# Substitutions in a nanobody against a Minwuia DUF1499 protein

The target is a DUF1499 domain-containing protein from Minwuia, and the sequence used may be just one domain of it.

Target sequence: MIDFATFELNRKPNQFLLAPDGLCQNATPHERAPSFDLPADMLINRFRTVALAEPRVRVLEDERRRGQMVFVQKSKVFRFPDHVDVLAIEMPEGRSTIAVYSRSRLGYRDFGVNRRRVHDWLAKLEN

Starting nanobody: QVQLQESGGGLVQAGGSLRLSCAASGNNFSRLSFGWYRQAPGKEREFVAGIIRSGMTFYADSVKGRFTISRDNAKNTVYLQMNSLKPEDTAVYYCAVTSGFNTKRASYYDYWGQGTQVTVSS

The site spans helices, strands and loops, mixing hydrophobic and charged side chains. All structures and binding changes here are computed, and none is confirmed by measurement. Numbering runs sequentially along each chain, without an antibody scheme. Each mutant is compared with the parent sequence, meaning the best design so far.

## CDR2 and CDR3 contacts

Q: What happens with serine in place of CDR2's Arg53, which forms a salt bridge with target Asp3?

A: The substitution is predicted to be tolerated, and the parent sequence stays. Ser53 only grazes target Ala5, but neighboring Ser54 gains contacts with the target's Gly22, Leu23 and Gln25, which may offset the lost bridge.

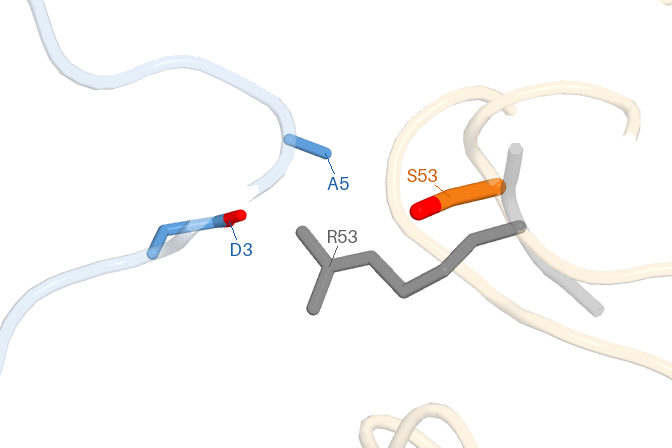
Serine in place of Arg53 near target Asp3 and Ala5, with the old side chain gray, the new one orange and target residues blue. The close-ups each come from a single predicted structure, whose polar contacts are dashed; the text goes by what most predictions agree on, which may be fewer bonds.

Q: CDR3's Asn102 hydrogen-bonds to the target backbone at Ala88 and Glu90. How does tryptophan fare in its place?

A: This mutant is predicted to bind far worse and cannot be placed reliably on the target. A bulky indole probably cannot reproduce a small amide's close fit against the backbone.

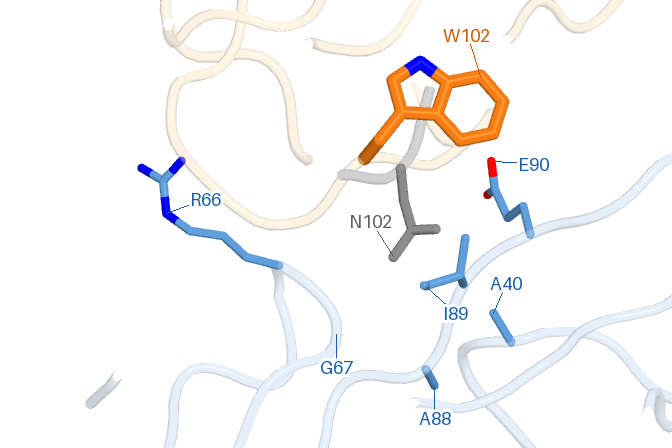
Tryptophan in place of Asn102, laid onto the parent's pose near target Ala88, Ile89 and Glu90.

Q: What about asparagine in place of CDR3's Tyr108, which rests against target Arg65?

A: The result is a predicted loss. The modelled binding position is uncertain, so the explanation is tentative: asparagine may lack the ring's reach and broad surface.

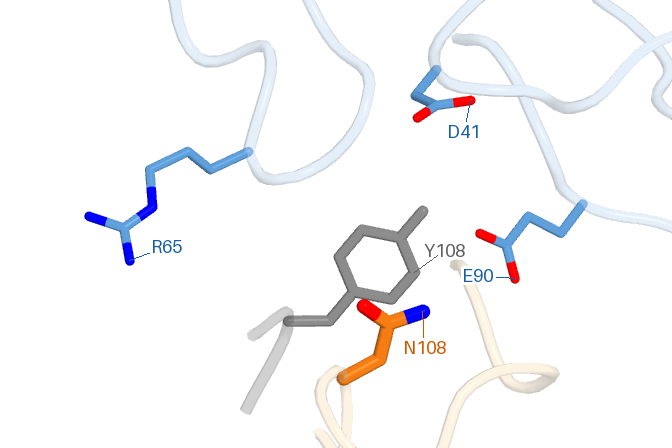
Asparagine in place of Tyr108, near target Asp41, Arg65 and Glu90.

Q: Next door, Tyr109 only brushes target Arg65. What does leucine in its place do?

A: It is predicted to be advantageous and joins the parent sequence. Leu109 makes no lasting target contact. Elsewhere, binder Ser54 and Met56 engage the target's Gly22–Leu23 loop, while Thr103 and Lys104 lose backbone hydrogen bonds to target Glu90. The benefit seems indirect, perhaps from a shift in how the loops sit.

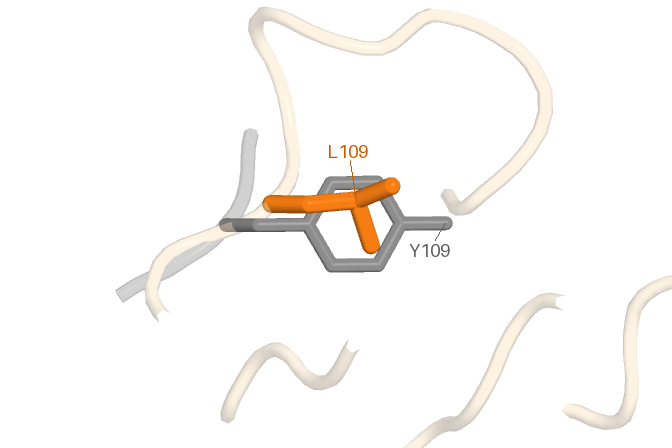
Leucine in place of Tyr109, with no target residue close enough to draw.

Q: CDR3's Lys104 lies against target Glu90 and hydrogen-bonds to the backbone of Met91. What follows from threonine in its place?

A: A large predicted gain follows, and the parent sequence now carries both Thr104 and Leu109. Thr104 sits against target Pro92, while binder Arg105 settles against Glu90 and Met56 reaches Pro20. A compact side chain may suit the proline's nonpolar ring and leave room for Arg105.

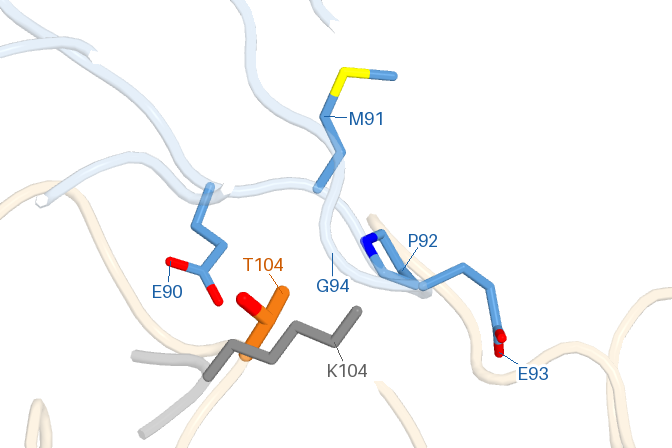
Threonine in place of Lys104, beside the target stretch from Glu90 to Gly94.

Q: How does arginine fare in place of CDR3's Phe101, which nestles among target Ala5, Leu23 and Leu87?

A: The mutant is predicted to bind much worse. Of those partners Arg101 keeps only Leu87, and CDR2 loses its salt bridge to Asp3 and hydrogen bond to Gly22. This hydrophobic patch probably suits a nonpolar ring far better than a charge that needs water.

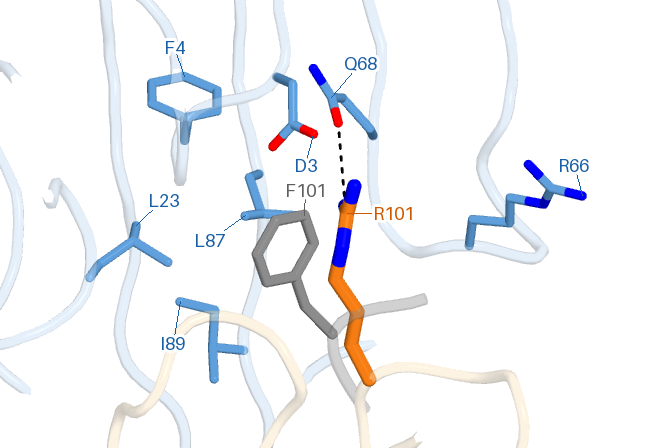
Arginine in place of Phe101, with target residues including Phe4, Leu23, Leu87 and Ile89.

## Around target Glu90 and Pro92

Q: In the current parent sequence, Tyr108 touches and hydrogen-bonds to target Glu90. What happens with leucine in its place?

A: The substitution is predicted to be damaging. Leu108 has no stable target contact, despite added contacts at binder positions 47, 102 and 104. It lacks tyrosine's reach and hydroxyl, so hydrophobicity alone appears insufficient.

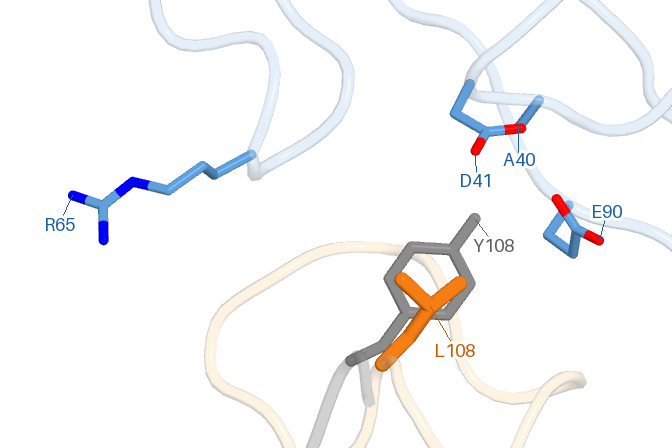
Leucine in place of Tyr108, near target Asp41, Arg65 and Glu90.

Q: CDR3's Arg105 forms salt bridges with target Asp41 and Glu90. What about tyrosine in its place?

A: A large loss is predicted. Tyr105 still leans on Glu90, but the salt bridges are gone. A neutral ring probably cannot satisfy these neighboring carboxylates.

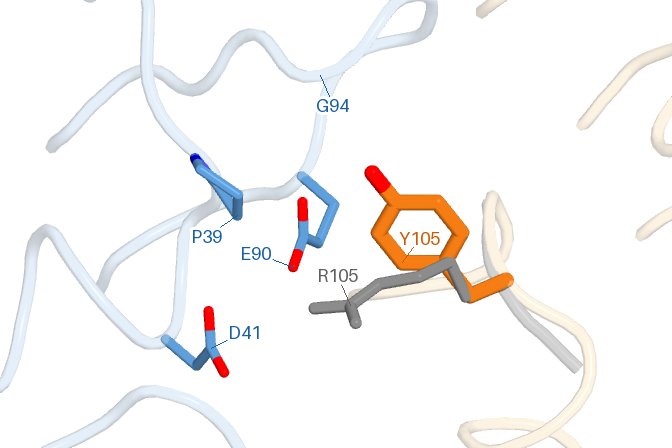
Tyrosine in place of Arg105, near target Pro39, Asp41 and Glu90.

Q: What does phenylalanine do in place of CDR2's Tyr59, which has only a glancing contact with target Pro92?

A: Predicted binding is about the same, so Tyr59 stays. Phe59 is equally peripheral, suggesting that the hydroxyl contributes little.

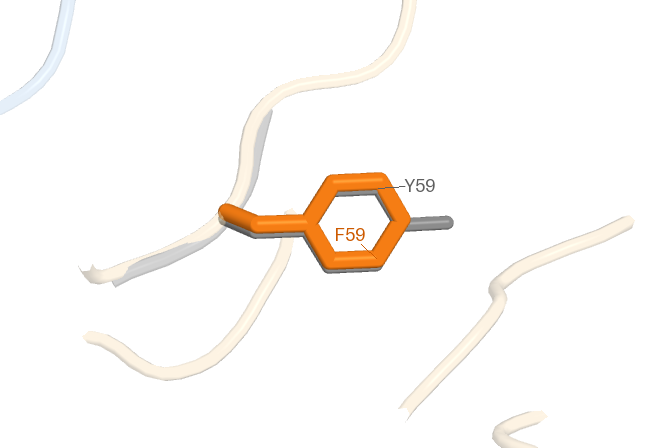
Phenylalanine in place of Tyr59, with no target residue near enough to show.

Q: How does isoleucine fare in place of Arg105, the partner of target Asp41 and Glu90?

A: This mutant is predicted to bind far worse. Ile105 touches Glu90 without any salt bridge, and binder Tyr108 loses its hydrogen bond to that residue. Aromatic and aliphatic replacements both keep contact yet suffer, which points to the importance of arginine's charge.

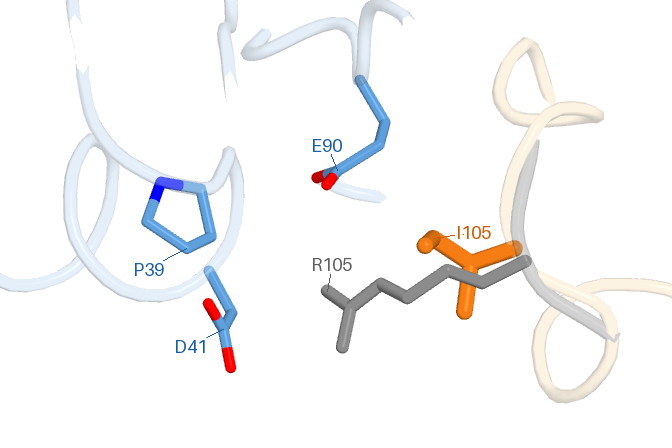
Isoleucine in place of Arg105, near target Pro39, Asp41 and Glu90.

## The target's Gly22 loop, Arg66 and central strand

Q: CDR2's Ser54 touches target Ala5 and Leu23, hydrogen-bonds to Gly22's backbone, and bonds to Gln25 through its own backbone. What happens with isoleucine in its place?

A: It is predicted to be severely damaging. Ile54 retains only Leu23, and binder Met56 loses its hold on target Pro20, Gly22 and Leu23. The branched, nonpolar side chain may disturb how CDR2 seats against this loop.

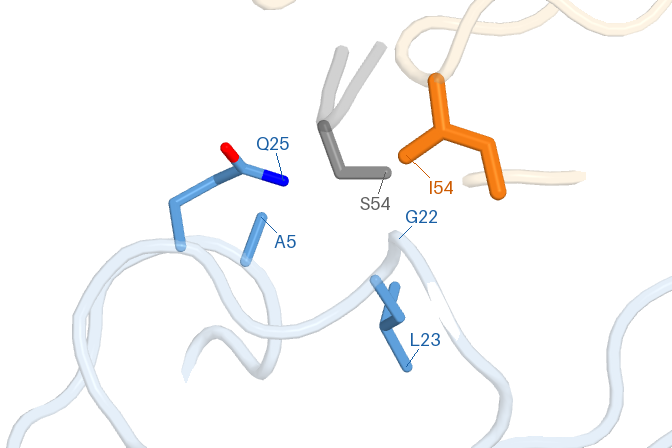
Isoleucine in place of Ser54, near target Ala5, Gly22, Leu23 and Gln25.

Q: What about arginine in place of CDR3's Ser99, which hydrogen-bonds to target Arg66?

A: The change is predicted to be neutral and is not kept. Arg99 scarcely meets Arg66, so the hydrogen bond seems dispensable, and the flexible side chain may keep the like charges apart.

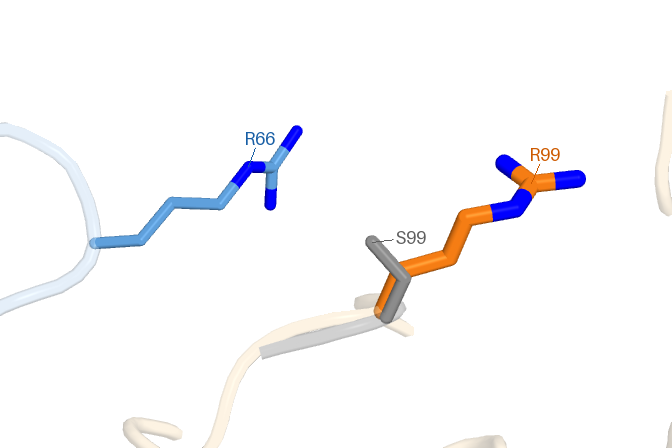
Arginine in place of Ser99, beside target Arg66.

Q: What follows from aspartate in place of Ser54, with its contacts to target Ala5, Gly22, Leu23 and Gln25?

A: The substitution is predicted to be tolerated, leaving the parent sequence unchanged. Asp54 only skims Gln25, so its own contacts do not explain the result. Unlike isoleucine, it leaves Met56's contacts intact.

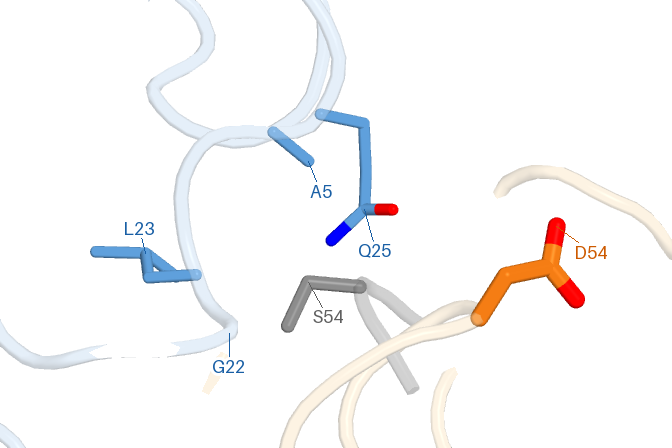
Aspartate in place of Ser54, near target Ala5, Gly22, Leu23 and Gln25.

Q: How does glutamate fare in place of Tyr108, which hydrogen-bonds to target Glu90?

A: It brings a large predicted loss. Glu108 makes only faint contact with target Arg65, and binder Asn102 loses its bond to Ala88's backbone. Like asparagine and leucine, glutamate lacks the phenol ring, and repulsion from target Asp41 and Glu90 may add to the cost.

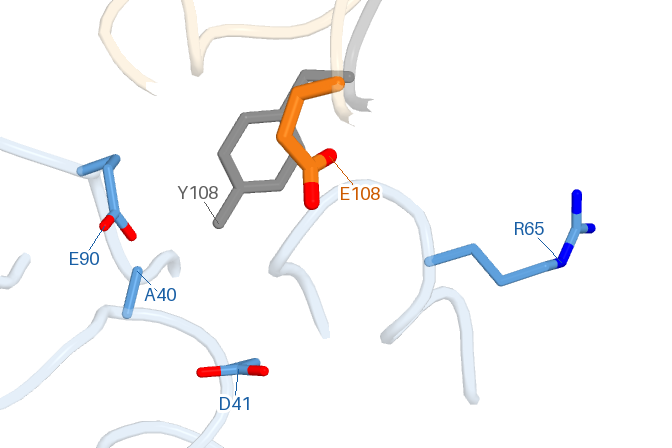
Glutamate in place of Tyr108, near target Asp41, Arg65 and Glu90.

Q: CDR2's Phe58 covers target Ile89, Met91 and Pro92. What does leucine in its place do?

A: The mutant is predicted to bind worse. Leu58 reaches only Pro92, and binder Met56 slips off Gly22 and Leu23. The broader ring probably spans this nonpolar surface better.

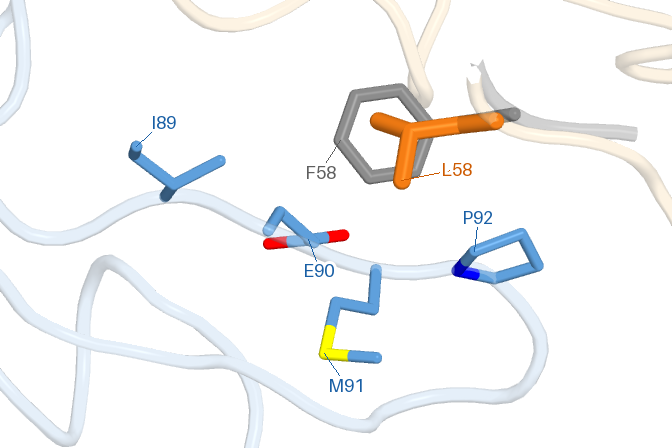
Leucine in place of Phe58, beside the target stretch from Ile89 to Pro92.

Q: What about asparagine in place of Ser54, which hydrogen-bonds to target Gly22 and Gln25?

A: A large loss is predicted. Asn54 touches Leu23 and bonds to the backbone of Gly22 and Leu23, while binder Met56 loses target Pro20. Size alone cannot explain this, since similarly sized aspartate is tolerated. Both damaging substitutions here break the Met56–Pro20 contact, a possible but unproven cause.

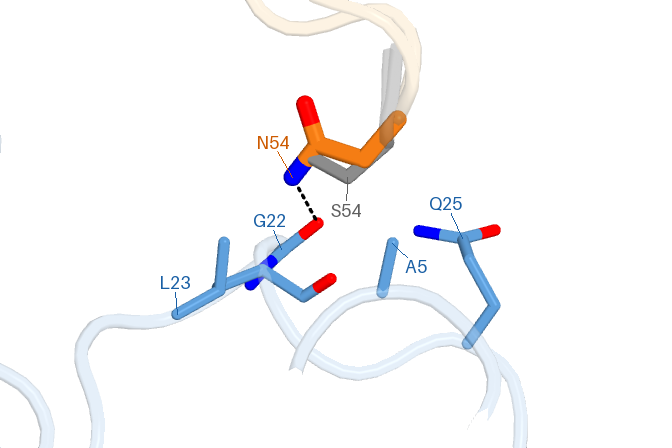
Asparagine in place of Ser54, near target Ala5, Gly22, Leu23 and Gln25.

## The whole interface

The best design has threonine in place of Lys104 and leucine in place of Tyr109. It is predicted to bind far better than the starting nanobody, with a confidently modelled interface.

Final nanobody: QVQLQESGGGLVQAGGSLRLSCAASGNNFSRLSFGWYRQAPGKEREFVAGIIRSGMTFYADSVKGRFTISRDNAKNTVYLQMNSLKPEDTAVYYCAVTSGFNTTRASYLDYWGQGTQVTVSS

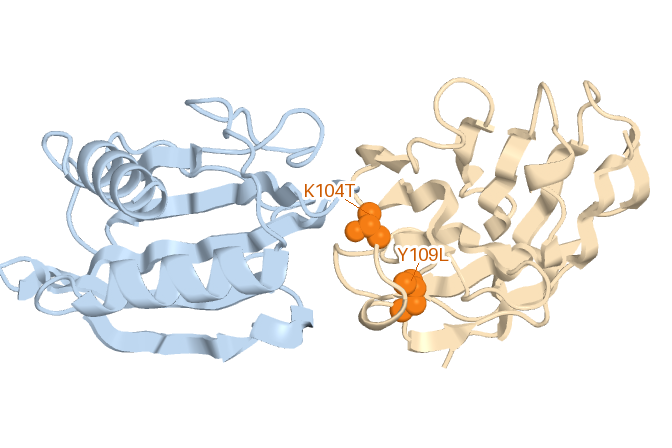
The final complex, with the target pale blue, the binder pale orange and the side chains that differ from the start as orange spheres.

Against this target, the predictions favor aromatic rings on the nonpolar patches: binder Phe101 against target Ala5, Leu23 and Leu87, and Phe58 across Ile89, Met91 and Pro92. Around the target's acidic Asp41 and Glu90, they favor positively charged Arg105, with Tyr108 hydrogen-bonding to Glu90. A small amide at 102 suits the target backbone, compact threonine at 104 suits Pro92, and leucine at 109 appears to help indirectly. In CDR2, Ser54 and Met56 hold the target's Gly22 loop, although aspartate is tolerated at 54.

Positions 53, 59 and 99 each accept the one substitution tried. The predictions argue against arginine at 101, tryptophan at 102, neutral residues at 105, leucine at 58, isoleucine or asparagine at 54, and giving up the tyrosine at 108, especially for glutamate.